Side-chain replacements in a minibinder against a Kocuria DUF3263 domain-containing protein

The target was a DUF3263 domain-containing protein from Kocuria, or possibly one domain of it: MPDGEAAPGGKDPGEGTGLDAVDREILSLENLQWKYQGAKEMEIRRRLNLSPTHYYQRLNVLIDTRAALEHDPMLVARLRRQRGDHG

The starting design was a 90-residue minibinder: PSELEILLAHSKKLKKAADSAPVSKVPAIQEFQLDTLEQLAKALPSSYRGKIKKVYKKAADPKLEKKSLKPILKGIIPLLKVAVAIERAQ

Computed backbone of the complex, before any changes:
């Protein structure tokens, strides 16, 4: 049988839909406490191969999505408020 | 599910767990409550503004204690139910 059998590439129904692996890693990195920004930026490049500019651009879009909110509502709430838009 | 439905489901989960939550989680739950109230202000008609402000004042207390979490969620959940019902009628 071939290694890349034709099984669907989707997840089981009911799991956190709409987040790809990169978006989940971004949220994982935001859940960590970073002693200094340089360490965070090193992990961003190592894990994701993103510049800090592209990372934060993607994060800003991500935290406005339903998928991110469903995945970790308390993290998303914190990040939205840190962005400074208190309504 | 919509964002309002997600917020409602999580608010109910937090309400059930509020008494057992570690004190270290109080700031994160407070942020969630404040964000939820801000979304409610956008989603609900202006007639709810007074009710939202009353709950928000309690949730925004910088000295918020763990014992205050559940009463605030009890204020938030009915507002979320109204907002979800309005959303579903569209």
């Amino acid at each position: 049988m071939p290694d890349g059998e034709a099984a669907p590439g989707g997840k089981d129904p009911g799991e956190g839909t709409g987040l790809d692996a990169v978006d989940r890693e971004i949220l994982s990195l935001e859940n960590l406490q970073w002693k200094y920004q340089g360490a965070k930026e090193m992990e961003i490049r190592r894990r994701l191969n993103l510049s800090p500019t592209h990372y934060y651009q993607r994060l800003n879009v991500l935290i406005d999505t339903r998928a991110a909110l469903e995945h970790d509502p308390m993290l998303v709430a914190r990040l939205r408020r840190q962005r400074g838009d208190h309504g | 599910p919509s964002e309002l439905e997600i917020l409602l489901a999580h608010s109910k989960k937090l309400k059930k767990a509020a008494d057992s939550a570690p004190v270290s989680k109080v700031p994160a739950i407070q942020e969630f409550q404040l964000d939820t109230l801000e979304q409610l202000a956008k989603a609900l008609p202006s007639s709810y503004r007074g009710k939202i402000k009353k709950v928000y004042k309690k949730a925004a207390d910088p000295k918020l204690e763990k014992k205050s979490l559940k009463p605030i969620l009890k204020g938030i959940i009915p507002l979320l139910k109204v907002a979800v019902a309005i959303e579903r009628a569209q």

The site was a helical stretch of the target from R66 to R81, with H86 in a loop beyond it. Target L69, P73, M74 and A77 formed a nonpolar middle, flanked by R66 and E70 at one end and R80 and R81 at the other. The binder's first helix lay against the R66 end and the middle, and its second helix ran from the middle toward R81 and H86. All structures and outcomes here came from computer prediction, and none from an assay. Each candidate was made from the running best, initially the starting design, and compared with it.

The first candidate, I6M in the first helix, was a far poorer predicted binder. Binder I6 had rested against target R66, L69 and E70, and with methionine the complex could not be modelled reliably. The compact, branched isoleucine may have fitted this surface better than a longer, more flexible chain.

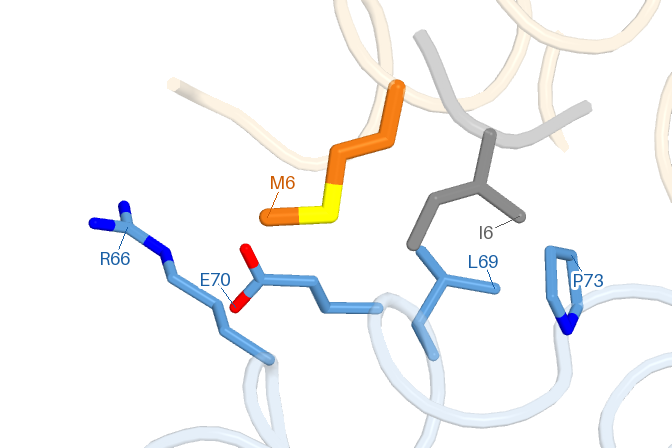
I6M beside target R66, L69, E70 and P73, with the old side chain in gray, the new one in orange and target residues in blue. Each close-up shows one of several predicted models, with close polar atoms joined by dashes; a bond that most other predictions lack is treated as absent in the text.

With L14E, farther along the first helix, computed binding went down. Leucine had lain against target M74, whereas glutamate only grazed it. A charged carboxylate is a poor partner for methionine, so the loss of nonpolar contact was the likely cost.

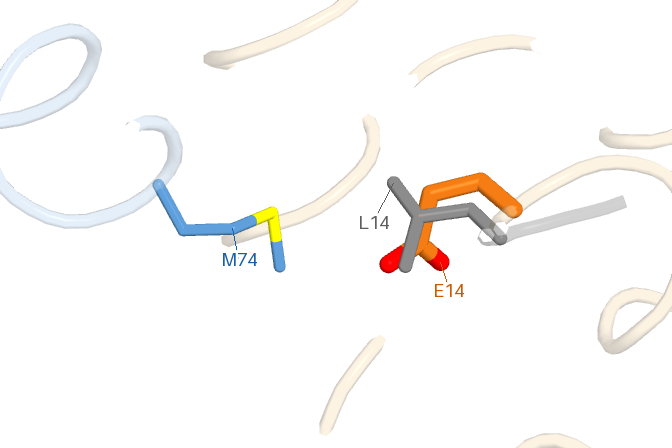
L14E beside target M74.

E3M in the first helix was paired with F32A in the second, and the predicted effect was strongly negative. Binder E3 had touched target R66 and L69 and formed a salt bridge with R80, while binder F32 had covered target P73, M74 and A77. No dependable arrangement of the two chains emerged. Stripping a ring from the nonpolar middle was a plausible cause, but this candidate did not separate the two replacements.

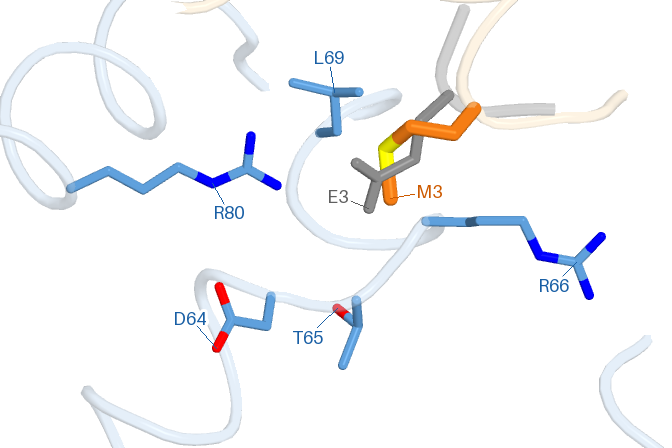
E3M among target D64, T65, R66, L69 and R80.

F32M alone was predicted to bind far worse. Methionine kept the contact with target P73 but no longer reached M74 or A77. Elsewhere, binder P1 came away from target E70, and binder L14 from target M74. These wider losses suggested that the broad phenylalanine ring helped seat the first helix as well as its own.

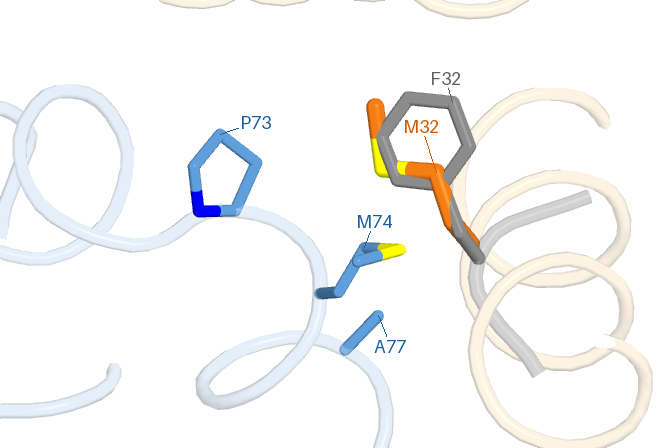
F32M facing target P73, M74 and A77.

I6V lowered computed binding. Valine, branched like isoleucine but one carbon smaller, still met target L69 and E70 and fell short of R66. The position appeared sensitive to size even when the chemistry stayed nonpolar.

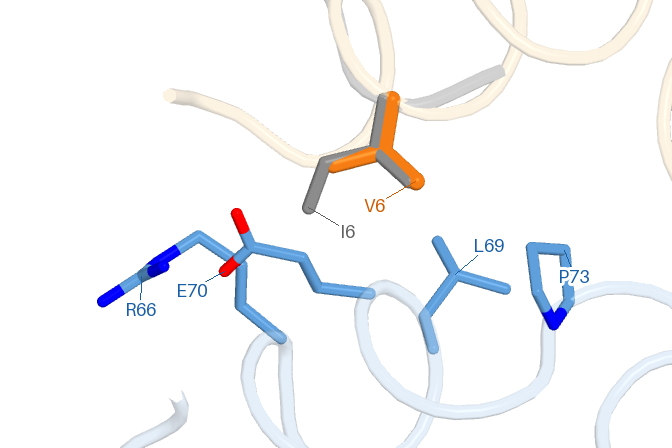
I6V near target R66, L69, E70 and P73.

The next candidate combined E31Y and Q39E, both in the second helix, and computed binding fell steeply. Binder E31 had leaned on target R81 and formed a salt bridge with it, and binder Q39 had just brushed target R80. The new complex was too uncertain for contacts to be read. Tyrosine removed one negative charge near the arginines and glutamate added another in a different place, and either change could have been responsible.

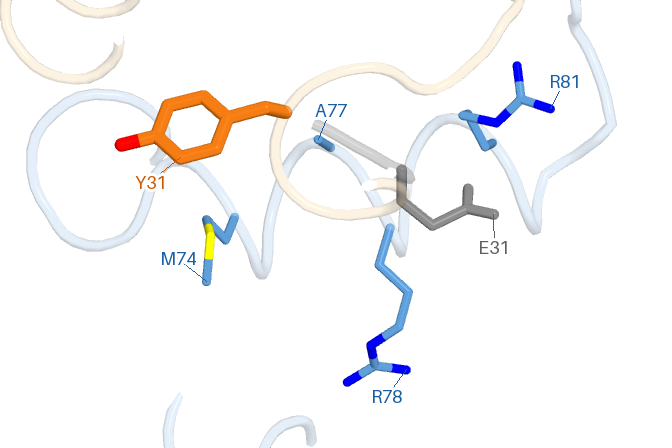
E31Y, laid onto the earlier design's pose, with target M74, A77, R78 and R81.

E3L gave a poorer predicted binder. Of the glutamate's contacts, leucine retained target L69 and gave up both R66 and the salt bridge with R80. A bulky nonpolar side chain seemed a poor match for this partly charged edge of the site.

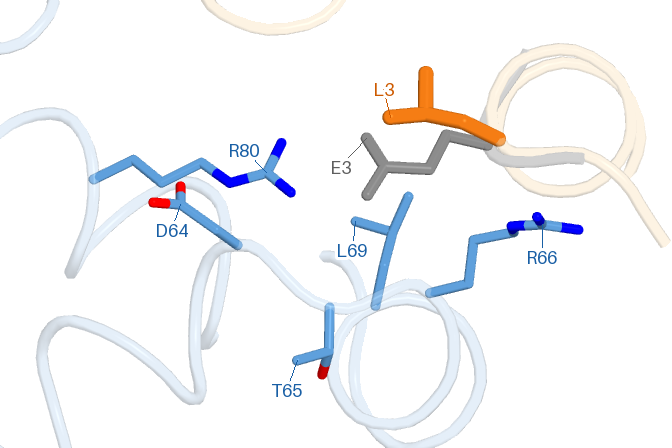
E3L with target D64, T65, R66, L69 and R80.

A17Q in the first helix and A28D in the second together had a positive predicted effect. Binder position 17 made no consistent contact with the target as either alanine or glutamine. At position 28, alanine had only skimmed target M74, and aspartate settled against it. That closer fit, perhaps helped by a negative charge near target R78, offered an explanation, although neither replacement was tested alone. Both were carried into the new running best.

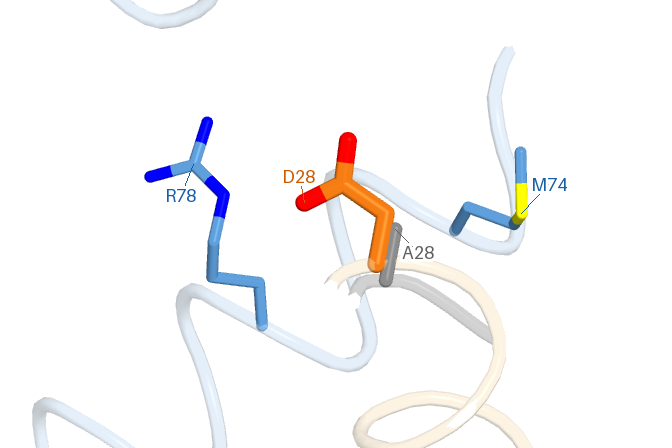
A28D next to target M74 and R78.

With E3A, computed binding went up. Alanine made only glancing contact with target R66 and L69 and could not form the glutamate's salt bridge with R80, so the contacts alone did not explain the gain. Possibly a long side chain here cost more in crowding than the salt bridge returned, and alanine also favors a helical backbone. E3A joined A17Q and A28D in the running best.

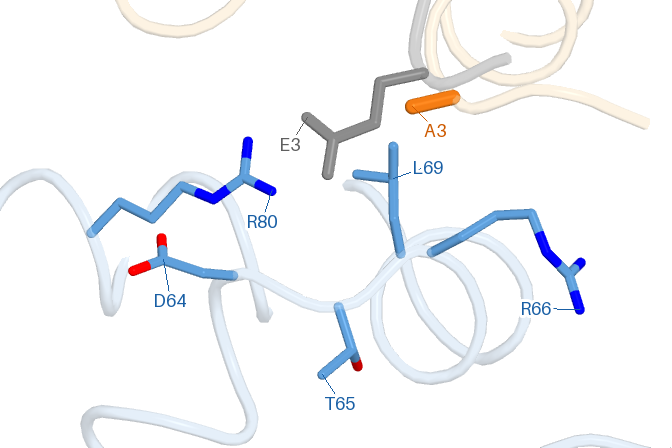
E3A alongside target D64, T65, R66, L69 and R80.

Q39D, in the second helix, was predicted to bind far worse. Glutamine had made only faint contact with target R80, and the aspartate candidate could not be placed on the target with confidence. So light a contact did not account for so large a drop. Both candidates with an acid at binder position 39 fared badly, which hinted that negative charge was unwelcome there despite the nearby arginine, perhaps because binder D35 and E38 were already close by.

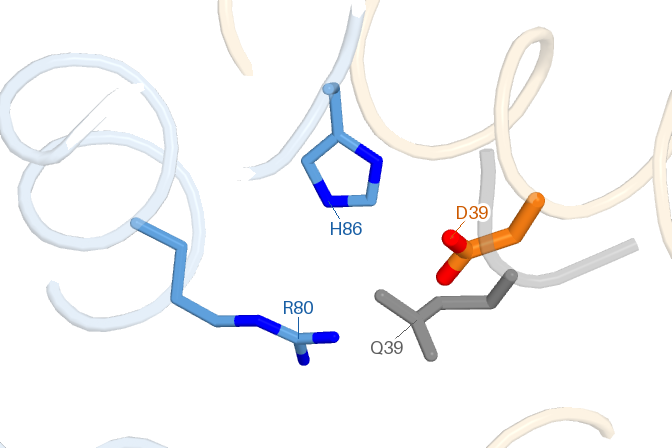
Q39D near target R80 and H86.

The predicted effect of I6G was strongly negative. Glycine removed the side chain that had met target R66, L69 and E70, and no trustworthy complex was obtained. It also tends to loosen helices. Taken with the methionine and valine results, this suggested that the position needed both the bulk and the shape of isoleucine.

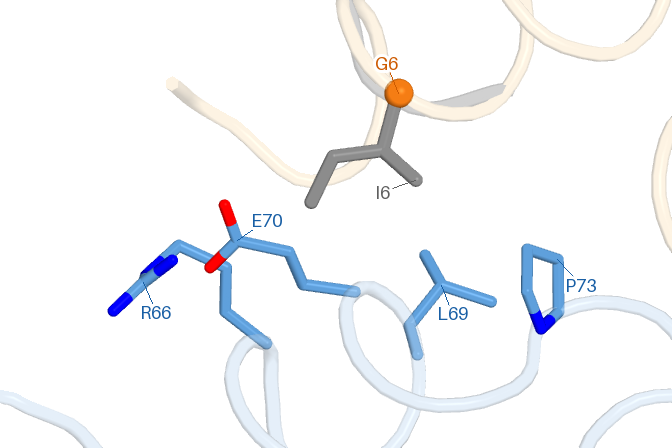
I6G, superimposed on the earlier design's pose, with target R66, L69, E70 and P73.

P1W, in the binder's opening loop, and L34E, in its second helix, made a much poorer predicted binder. Proline had sat against target E70 and leucine against target R81, at opposite ends of the site. The binder's placement became uncertain, leaving no evidence that the new glutamate paired with the arginine. The loss could have come from the large tryptophan, the added charge or both.

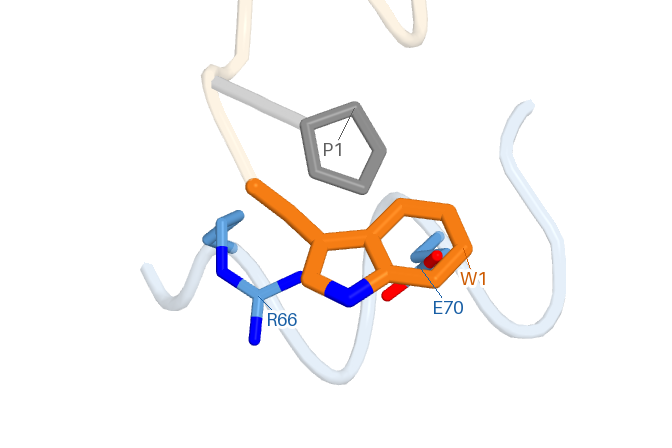
P1W, overlaid on the earlier design's pose, with target R66 and E70.

E31D left computed binding about the same. The shorter acid lost the salt bridge with target R81 but stayed in contact with that residue and also touched R78. Either the new contact offset the loss or this salt bridge contributed little. The running best kept E31.

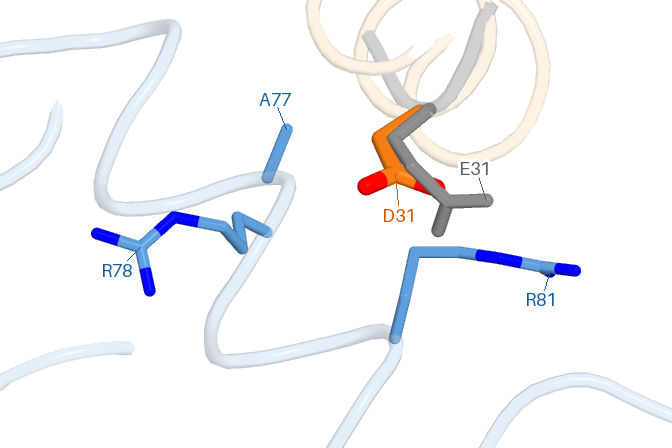
E31D beside target A77, R78 and R81.

E38D in the second helix, together with D61S in a binder loop, had a neutral predicted effect. Aspartate preserved the salt bridge with target R81, lay against H86 and made a hydrogen bond to the backbone of G87. Binder position 61 had no lasting contact with the target before or after. The shorter acid seemed tolerated, but the extra contacts brought no net gain in this pairing, and neither replacement was kept.

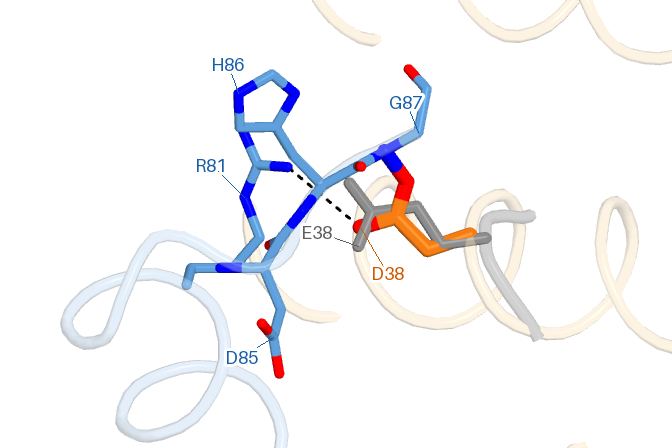
E38D with target R81, D85, H86 and G87.

A3I was predicted to bind worse. Isoleucine pressed against target R66 and L69, which alanine had scarcely reached, and binder D35 gained packing against target R80. However, binder H10 lost its contact with target M74. Added bulk may have nudged the first helix away from the nonpolar middle, a reading consistent with alanine outranking glutamate and with the poor result for leucine.

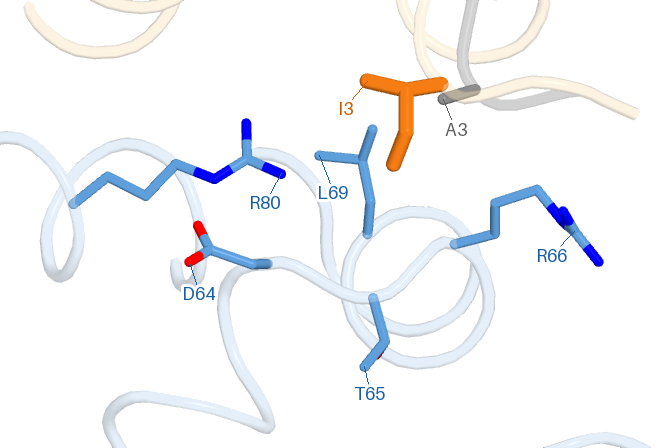
A3I among target D64, T65, R66, L69 and R80.

When L34W and E38Y were made together in the second helix, computed binding dropped sharply. Tryptophan still lay against target R81, but tyrosine touched target H86 in place of the glutamate's salt bridge with R81. Binder F32 also lost target A77, and binder Y56 lost a hydrogen bond to target R81. Binder D28 gained steady contact with target M74 and R78, including a salt bridge to the latter, without making up the difference. The two large rings may have shifted the helix, though their separate effects were unknown.

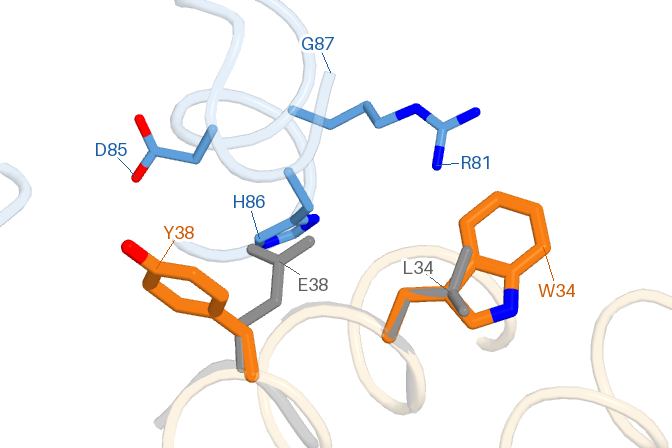
E38Y and L34W near target R81, D85, H86 and G87.

F32L produced a far poorer predicted binder. Leucine touched target P73, M74 and A77 just as phenylalanine had, so its own contacts did not explain the result. Around it, binder D28 gained target M74 and binder E31 gained target A77, while binder H10 lost M74 and the hydrogen bond from binder Y56 to target R81 disappeared. As with methionine, a smaller nonpolar side chain apparently could not reproduce the fit of the flat ring.

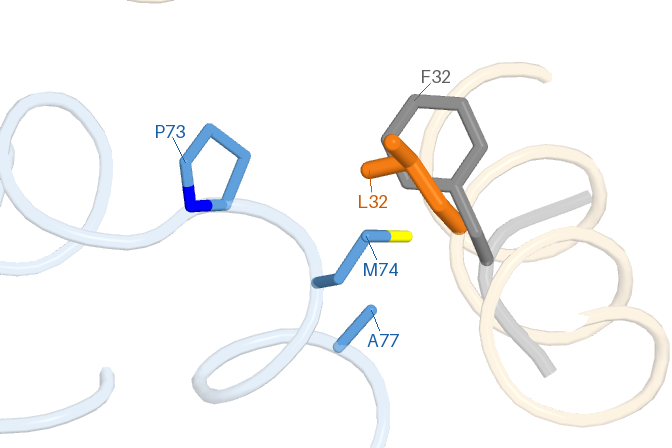
F32L opposite target P73, M74 and A77.

D35F, in the second helix, was predicted to bind better. Aspartate had touched target A77 and formed a salt bridge with R80, whereas phenylalanine spread across A77, R80 and R81. Binder E31 stopped packing against target R81 but kept its salt bridge. Arginine offers a hydrocarbon stem and a flat face as well as a charge, and covering these with a ring was probably worth more than the lost ion pair. D35F was carried forward.

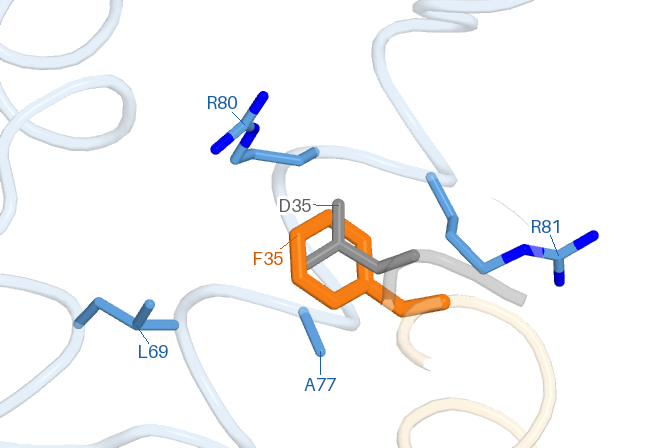
D35F with target L69, A77, R80 and R81.

The best design overall carried E3A, A17Q, A28D and D35F, had a confidently modelled interface, and was predicted to bind far better than the start: PSALEILLAHSKKLKKQADSAPVSKVPDIQEFQLFTLEQLAKALPSSYRGKIKKVYKKAADPKLEKKSLKPILKGIIPLLKVAVAIERAQ

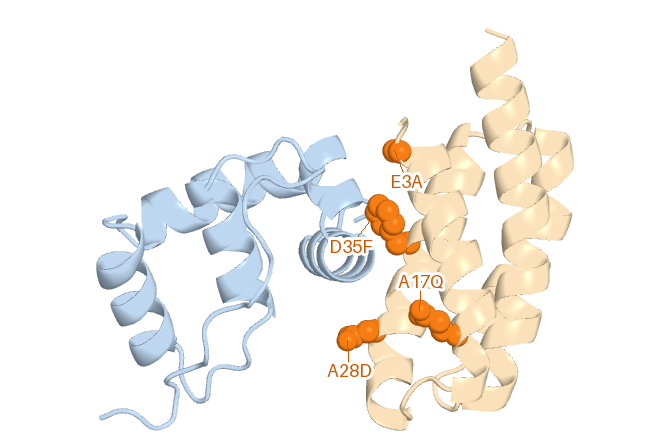
The whole final complex, with the target in pale blue, the binder in pale orange and the side chains that differ from the start as orange spheres.

The predictions favored a binder that closely covered the target's nonpolar middle. That meant isoleucine at binder position 6 against target L69 and E70, phenylalanine at 32 over target P73 and M74, and leucine at 14 on target M74. Binder L7, H10 and I29 completed this surface but were never varied. At the edges, the predictions preferred a small alanine at position 3 and a phenylalanine at 35 across target A77, R80 and R81, even though each displaced a salt bridge with R80. Binder D28 beside target M74 was favored in combination with Q17. Around target R81, the best design kept L34 and acids at 31 and 38, where aspartate appeared about as acceptable as glutamate.

The changes to avoid, by these predictions, were a smaller or more flexible side chain at binder position 6, loss of the ring at 32, an acid at 14 or 39, and nonpolar bulk at 3. Large aromatic residues at 1, 31, 34 and 38 occurred only in paired replacements that fared badly, so the case against each was less certain.